# Designing a minibinder for a pyridoxamine 5'-phosphate oxidase N-terminal domain-containing protein

This site on a pyridoxamine 5'-phosphate oxidase N-terminal domain-containing protein mixes nonpolar side chains with charges of both signs, spread over helices, strands and loops. A binder has to cover the greasy parts without stranding polar groups that would otherwise pair with water. All structures and binding effects here come from computation, not measurement.

Target sequence: MQEVLKFLTDNPTFYIATSSADGPRVRPFGFVMEDNGKLYFTTSNQKDVFKQLQADPRFEISTTSADGGKWIRIRGKVVFDTRKEIAEKAFAAAEFFTPMYQSPDNPILEFFYIAEGEATFYSFTDAPKTVKF

Starting binder, 89 residues: GRVEDGLITVKLPGNYSLIPGAEPWTAVNGVLYVPVAEMSDREAERHLEVFANFARFYAEKGERELSAAFREAHDLLREVAEERRAAAQ

Structure prediction before any mutation:
């Protein structure tokens, strides 16, 4: 799990794909944090990605290393987490939450973690390596 | 900064990047992108407050260039919102 967190933090523009009634959708994300062995992400409940993940919690994340020689694919199921402690930790971890949302209590702010996570690390030189979390 | 083809772009200092997981805007490698053509009037009005908040936040931290860039984004977005209101008359 630390390897997954490190890859995402080292390559902070990563893409989350979701299912929708109109086919697959994908968009960039940039925030990730660890709490109690889980990887957490954020969105607003006003966004299509939130509604898509509520309707179908399956997803995939991908990004590449800066040199293009390595990449990751992460799959699993999203679980939304409404605990105030998660929002408070996020506000302490990244300053942008304050001008964007003002308070951990903002009703549009949502956090979710990966359940049943499976990450595969790829490169041009080594066999793929899969970890579960 | 400028407005072309429904997109506001504003230069940011250094390689500042921020992707809050929110559409409609991102900052990537020192450029702020605000796709105003994809924003409803309500979203545009809300983001006037958001960009003002970012400008104030960075001013209070002594980040003058970031503060000025978010102020510029705010001002350009306000111009777009005013143009939309005028066109609706």
């Amino acid at each position: 799990m630390q390897e997954v967190l490190k890859f995402l933090t080292d390559n902070p523009t990563f893409y989350i794909a979701t299912s929708s009634a109109d086919g697959p959708r994908v968009r960039p994300f940039g925030f990730v944090m660890e709490d109690n062995g889980k990887l957490y992400f954020t969105t607003s409940n006003q966004k299509d990605v939130f509604k898509q993940l509520q309707a179908d919690p399956r997803f995939e994340i991908s990004t590449t290393s800066a040199d293009g020689g390595k990449w990751i694919r992460i799959r699993g199921k999203v679980v939304f987490d409404t605990r105030k402690e998660i929002a408070e930790k996020a506000f302490a971890a990244a300053e942008f939450f304050t001008p964007m949302y003002q308070s951990p209590d903002n009703p549009i702010l949502e956090f979710f973690y990966i359940a049943e996570g499976e990450a595969t690390f790829y490169s041009f030189t080594d066999a793929p390596k899969t970890v579960k979390f | 900064g400028r407005v072309e083809d429904g997109l506001i772009t504003v230069k940011l200092p250094g390689n500042y990047s921020l992707i809050p997981g929110a559409e409609p805007w991102t900052a990537v490698n020192g450029v702020l992108y605000v796709p105003v053509a994809e924003m409803s009037d309500r979203e545009a009005e809300r983001h006037l407050e958001v960009f003002a908040n970012f400008a104030r936040f960075y001013a209070e931290k002594g980040e003058r260039e970031l503060s000025a860039a978010f102020r510029e984004a705010h001002d350009l977005l306000r111009e777009v919102a005013e143009e939309r209101r005028a066109a609706a008359q």

Each variant is compared with its parent, the best design so far. Edits always refer to the binder.

## N53T + F57L + Y58M

When N53T + F57L + Y58M is introduced into the parent, predicted binding declines sharply. All three sit in the binder's first helix, where N53 rests on target P99, F57 covers target E95, T98 and P99, and Y58 grazes E95. The variant has no reliable docked structure. Losing aromatic surface is a plausible cause, though no edit is isolated.

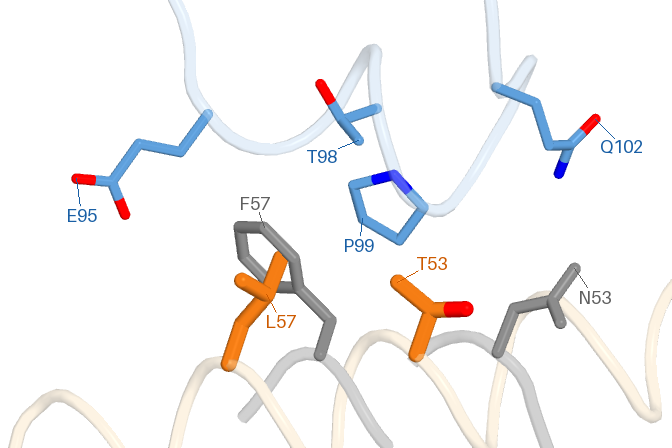
F57L and N53T near target E95, T98, P99 and Q102, with old side chains gray, new ones orange and target residues blue. These views use one predicted model apiece and draw its polar contacts as dashes; the text counts only contacts that most of the models share.

## V50L + N53D + Y58W

V50L + N53D + Y58W is predicted to weaken binding greatly. On the same helix, the parent's V50 brushes target P99 and M100. Again the complex cannot be modelled with confidence. Larger side chains at 50 and 58 may crowd the interface, or D53 may put a charge against nonpolar target P99.

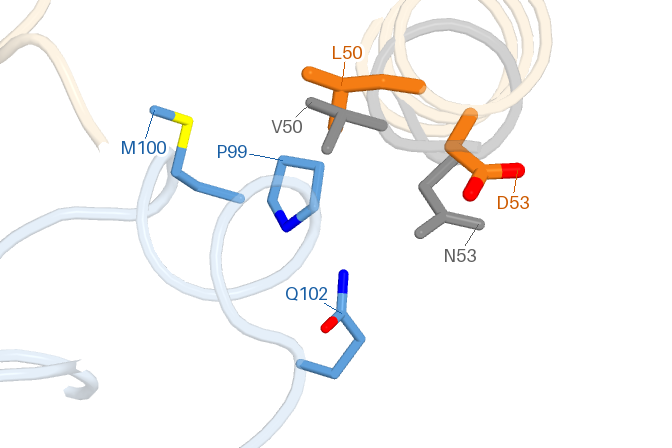
V50L and N53D near target P99, M100 and Q102.

## I19F + V28D + E72L

With I19F + V28D + E72L installed, the binder is expected to be about equivalent, and the parent stays. In the binder's loop, F19 keeps isoleucine's contacts with target T13 and G30 but loses P28 and F29. Binder P20 gains target M100, perhaps compensating. Positions 28 (third strand) and 72 (second helix) make no lasting contact before or after.

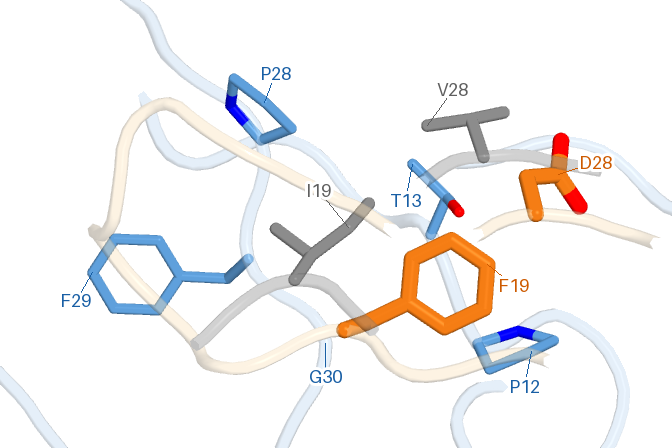
I19F and V28D near target T13, P28, F29 and G30.

## L18Q + K61E

Relative to the parent, L18Q + K61E gives a poorer predicted binder. Loop residue Q18 still lies against target F96, but an amide is a less natural partner for that ring than leucine. Reversing the charge at 61, in the first helix, removes the salt bridge to target E95. Either could outweigh a new hydrogen bond from binder E23 to target Y101.

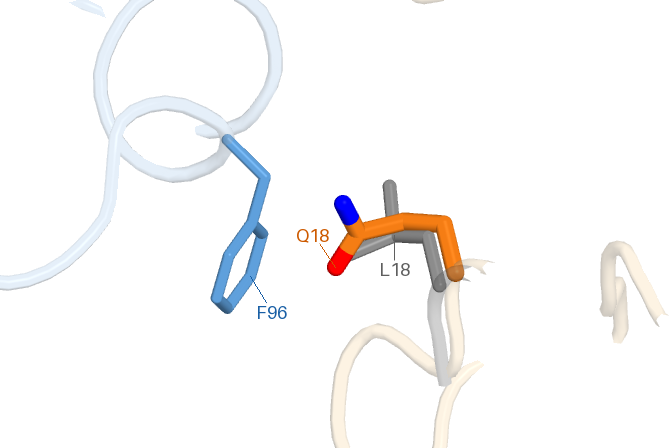
L18Q beside target F96.

## L18I + V50W + Y58K

The modelled grip of the L18I + V50W + Y58K variant loosens. I18 stays on target F96, W50 settles against target M100, and K58 forms a salt bridge with target E95. Binder P20 also reaches M100, but binder E43 loses its salt bridge to target K47. The added contacts evidently do not make up for what is disturbed.

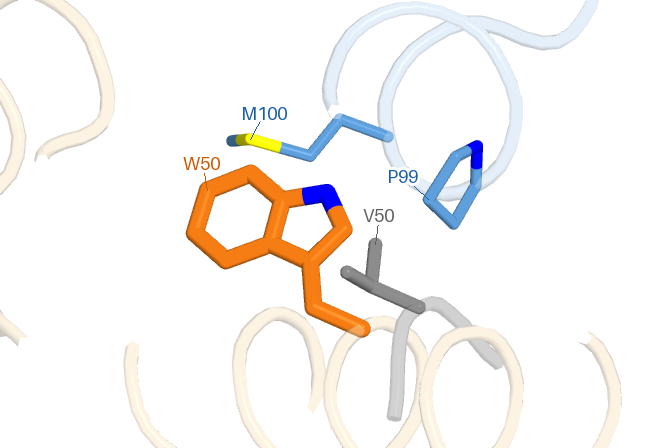
V50W beside target P99 and M100.

## V28K + E43D

When V28K + E43D is introduced, computed binding improves, and this variant becomes the parent. D43, in the first helix, keeps the salt bridge to target K47 with a shorter side chain, while K28 now brushes target T13. Binder A22 gains a backbone-to-backbone hydrogen bond with target P28. A better-seated loop may explain the gain, but neither edit can be credited alone.

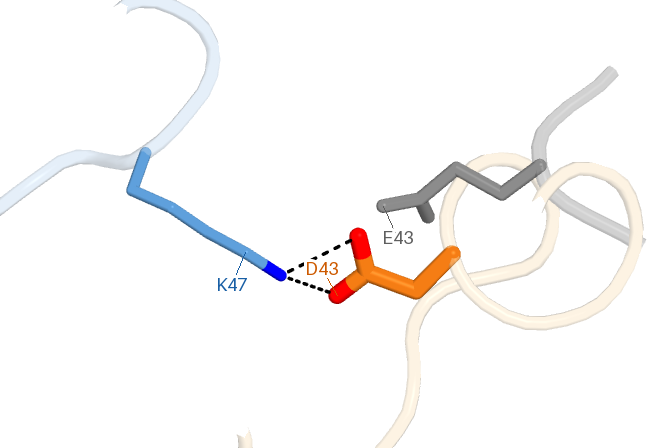
E43D beside target K47.

## A22F + E23D

A22F + E23D weakens predicted binding. In the parent's loop, A22 bonds to the backbone of target P28 and touches F29, while E23 pairs with target K47 and lies against M100. F22 instead contacts target T43, K47, M100 and Y101, giving up the backbone bond. D23 holds neither of glutamate's partners, possibly because it is too short.

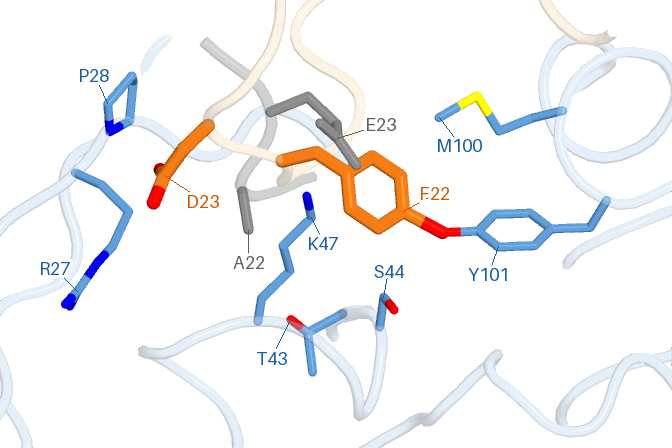
A22F and E23D near target P28, T43, K47, M100 and Y101.

## T26H + E83R

With T26H + E83R installed, the model gives an equivalent binder, and neither edit is kept. Positions 26 (third strand) and 83 (second helix) have no stable contact with the target in either design. Binder W25 comes to rest on target M100, without evident benefit.

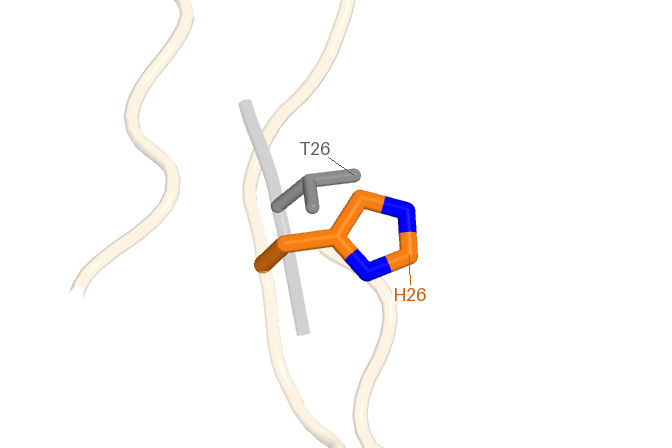
T26H, with no target residue close enough to draw.

## T26H + H47S + R64P

Relative to the parent, T26H + H47S + R64P makes a far better predicted binder, and all three edits carry forward. None of the new side chains holds the target, and S47, in the first helix, gives up histidine's slight touch on target M100. Elsewhere, binder I19 gains a backbone hydrogen bond with target G30 and W25 meets M100, although binder R42 approaches the like-charged target K51.

These contacts do not readily explain so large a gain. T26H made no evident difference alongside E83R, which suggests a role for H47S or R64P. Serine might relieve crowding, or proline might stiffen the start of the second helix.

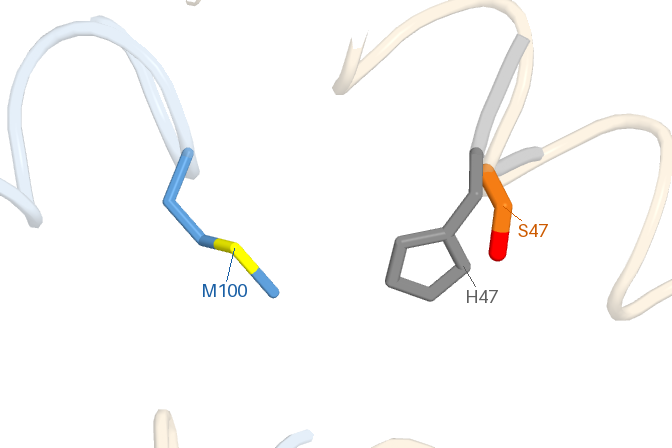
H47S beside target M100.

## L18D + F54K

The predicted grip of the L18D + F54K variant loosens drastically, and no dependable binding arrangement emerges. In the parent, L18 lies on target F96, and F54, in the first helix, spans target F96, P99 and M100. Both edits bring charge to this nonpolar patch, where shedding water is probably costly.

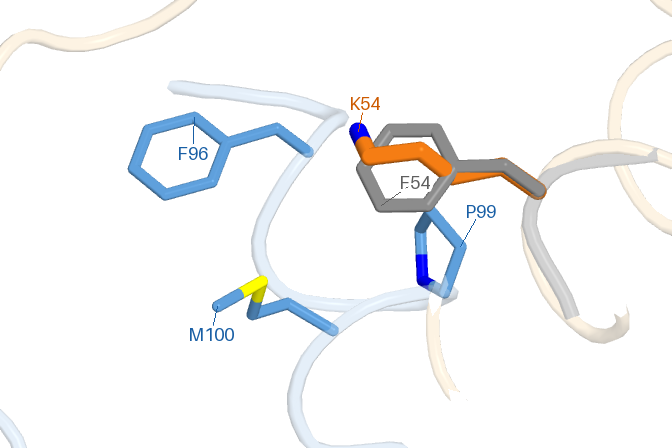
F54K near target F96, P99 and M100, with the variant laid onto the earlier design's pose.

## I19Q + V31I + P35F

When I19Q + V31I + P35F is introduced, predicted binding improves, making this the new parent. Q19 keeps target T13, P28 and G30 but loses F29 and the backbone bond to G30. Binder A22 gains a backbone hydrogen bond to target K47, while binder P20 leaves target F96 and M100. Positions 31 and 35, in the fourth strand, stay out of the interface and might act through the fold. The contacts leave the source of the gain unclear.

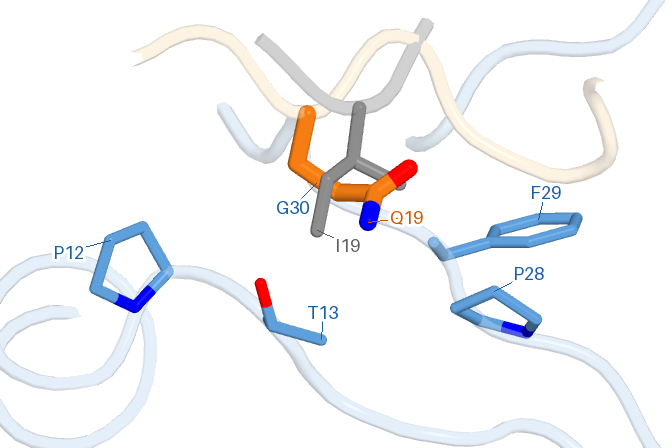
I19Q near target T13, P28, F29 and G30.

## L18E + D43E + F54P

L18E + D43E + F54P severely weakens computed binding, leaving no trustworthy model of the complex. E18 puts a charge where leucine met target F96. P54 removes the ring covering target F96, P99 and M100 and probably distorts the helix. D43E seems a lesser suspect, since glutamate paired with target K47 in the starting design.

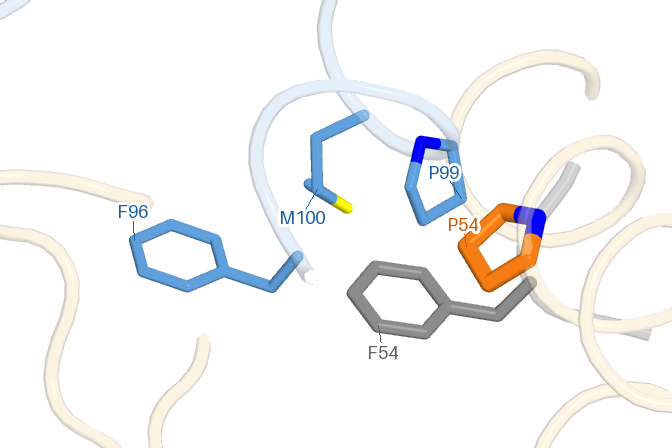
F54P near target F96, P99 and M100.

## Q19Y + A22V + F54I

With Q19Y + A22V + F54I installed, the binder is predicted to be far inferior. Y19 retains only target T13. V22 touches target R27, F29, K47 and V49 but loses alanine's backbone bonds. I54 reaches only target P99, and binder Y58 loses a hydrogen bond to target E95. Hydrophobicity alone appears insufficient at 54.

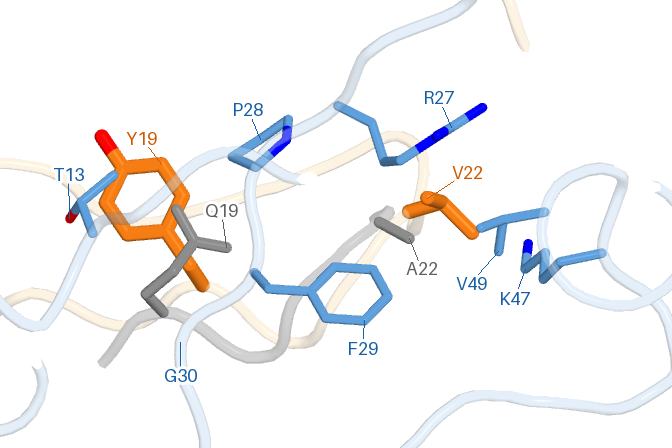
A22V and Q19Y near target T13, R27, P28, F29, K47 and V49.

## Q19Y + G21W + F57M

Relative to the parent, Q19Y + G21W + F57M gives a much poorer predicted binder. W21 presses on target P28, F29 and G30, which glycine only skims, and its backbone bonds to target K47. However, Y19 keeps only target P28, and M57 loses target T98. The pairings of binder A22, W25 and D43 with target P28, M100 and K47, respectively, also disappear, suggesting that added bulk displaces the loop.

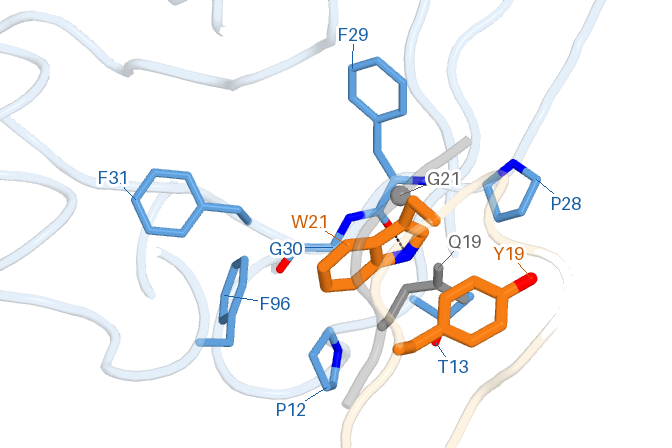
G21W and Q19Y near target T13, P28, F29 and G30.

## A22E + K61F

The grip of the A22E + K61F variant is expected to loosen. E22 preserves the backbone bonds and adds a salt bridge with target R27. Uncharged F61, however, only grazes target E95, and binder D43 parts from target K47. The new ion pair apparently does not repay those losses.

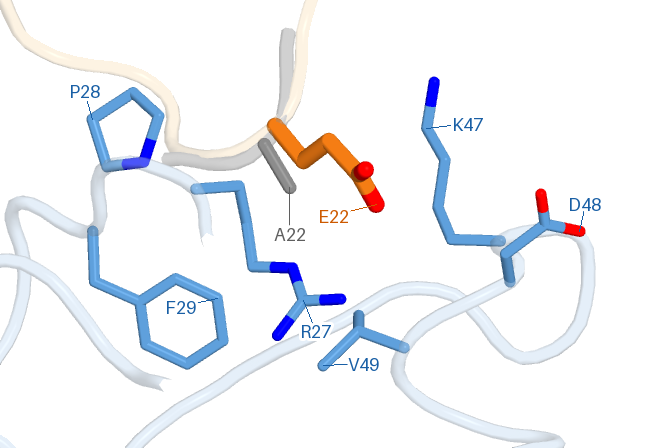
A22E near target R27, P28 and K47.

## G21D + N53W + K61H

When G21D + N53W + K61H is introduced, modelled binding declines steeply. D21 contacts target F29 and bonds to the backbone of target G30 and F31, and binder Q19 bonds to target T13. W53 touches target P99 and Q102 but loses asparagine's hydrogen bond to the P99 backbone. H61 no longer holds target E95, and binder R46 and Y58 lose their bonds to target M100 and E95. The helix's polar anchors may matter more than the loop's gains.

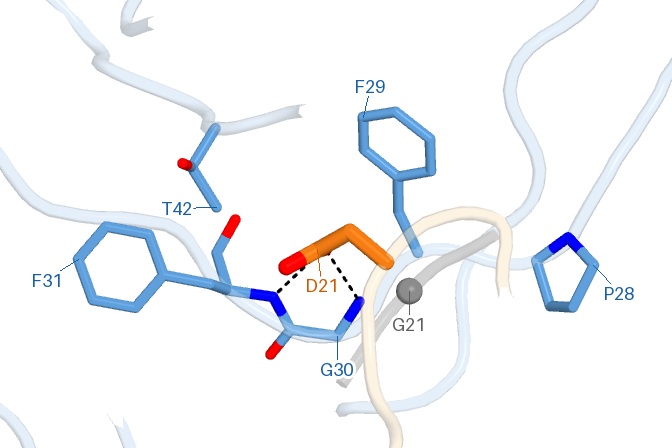
G21D near target F29, G30 and F31.

## P24K + R46M + F54Y

P24K + R46M + F54Y greatly weakens predicted binding. Loop residue K24 loses proline's light contact with target K47. M46, in the first helix, cannot replace arginine's hydrogen bond to the target M100 backbone and only brushes target Q46. Y54 keeps target P99 and M100 but loses F96, perhaps to accommodate its hydroxyl. The salt bridge from binder D43 to target K47 also breaks.

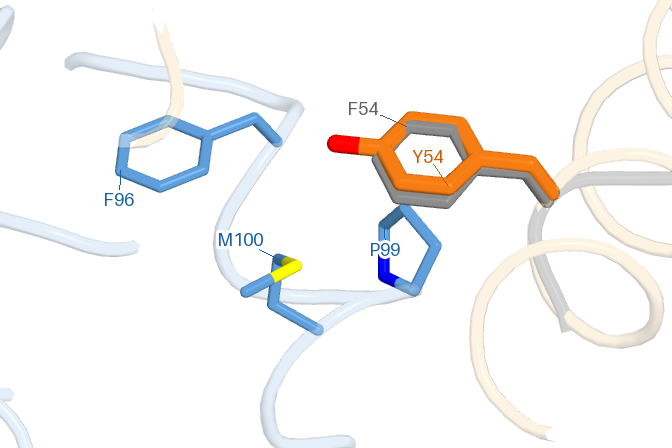
F54Y near target F96, P99 and M100.

## A22M + E23K + R42M

With A22M + E23K + R42M installed, the model gives a much inferior binder. M22 contacts target R27, F29, T43 and V49 and keeps the backbone bond to P28, but not to K47. K23 forfeits the salt bridge to target K47, as does binder D43. M42, in the first helix, loses a faint contact with target Q46. Leaving the target's lysine without its acidic partners is a likely cost.

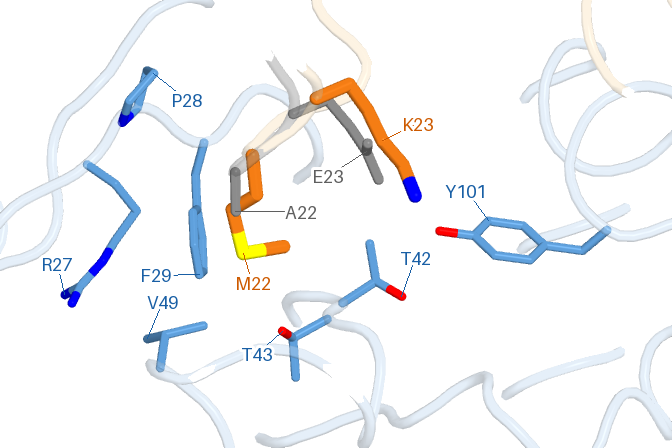
A22M and E23K near target R27, P28, F29, T43, V49 and Y101.

## Q19I + A22D + Q89R

Relative to the parent, Q19I + A22D + Q89R makes a poorer predicted binder. I19 regains target F29 and the G30 backbone bond but loses T13. D22 pairs with target R27 and bonds to the backbone of target V49, keeping the P28 bond while losing the one to K47. Terminal position 89 stays clear of the target. The contacts do not clearly explain the decline, though partly burying aspartate could be costly.

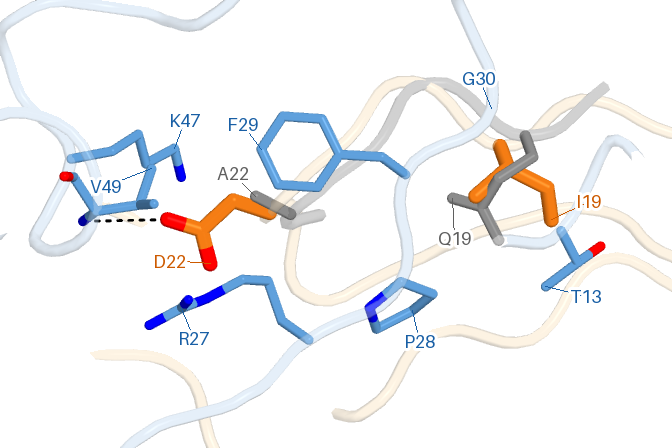
Q19I and A22D near target T13, R27, P28, G30, K47 and V49.

## The resulting design

The best design overall is the I19Q + V31I + P35F variant, which also inherits V28K + E43D and T26H + H47S + R64P. It is predicted to bind far better than the starting design, with a confidently modelled interface.

Final sequence: GRVEDGLITVKLPGNYSLQPGAEPWHAKNGILYVFVAEMSDRDAERSLEVFANFARFYAEKGEPELSAAFREAHDLLREVAEERRAAAQ

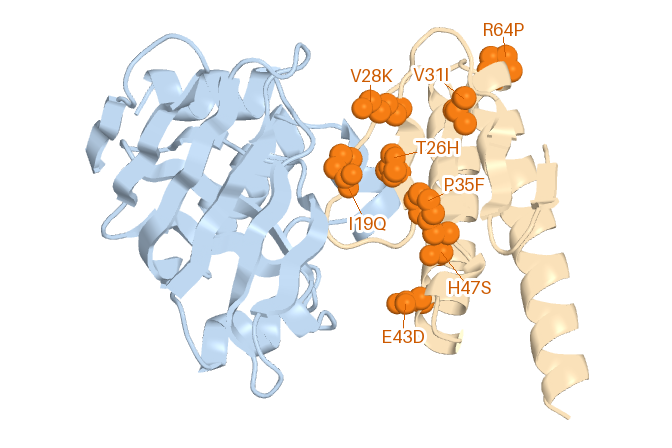
The final complex, with the target pale blue, the binder pale orange and side chains that differ from the start as orange spheres.

## What this target wants

The predictions favor nonpolar cover for target F96, P99 and M100, supplied by binder L18, W25, V50, F54 and F57. Phenylalanine looks especially suited to 54, since every variant replacing it fares far worse, although always alongside other edits.

Around that core, they favor acidic binder residues at 23 and 43 for target K47, and K61 and Y58 for target E95. Binder R46 and N53 supply hydrogen bonds to the target backbone at M100 and P99. In the binder's loop, small G21 and A22 are preferred, with the A22 backbone bonding to target P28 and K47. Position 19 is more tolerant, with glutamine in the best design.

The predictions argue against charge at 18 or 54, bulk at 21 or 22, and trading established polar pairs for extra contacts, including salt bridges to target R27. Positions outside the interface remain worth exploring, since the largest predicted step comes from side chains that do not hold the target.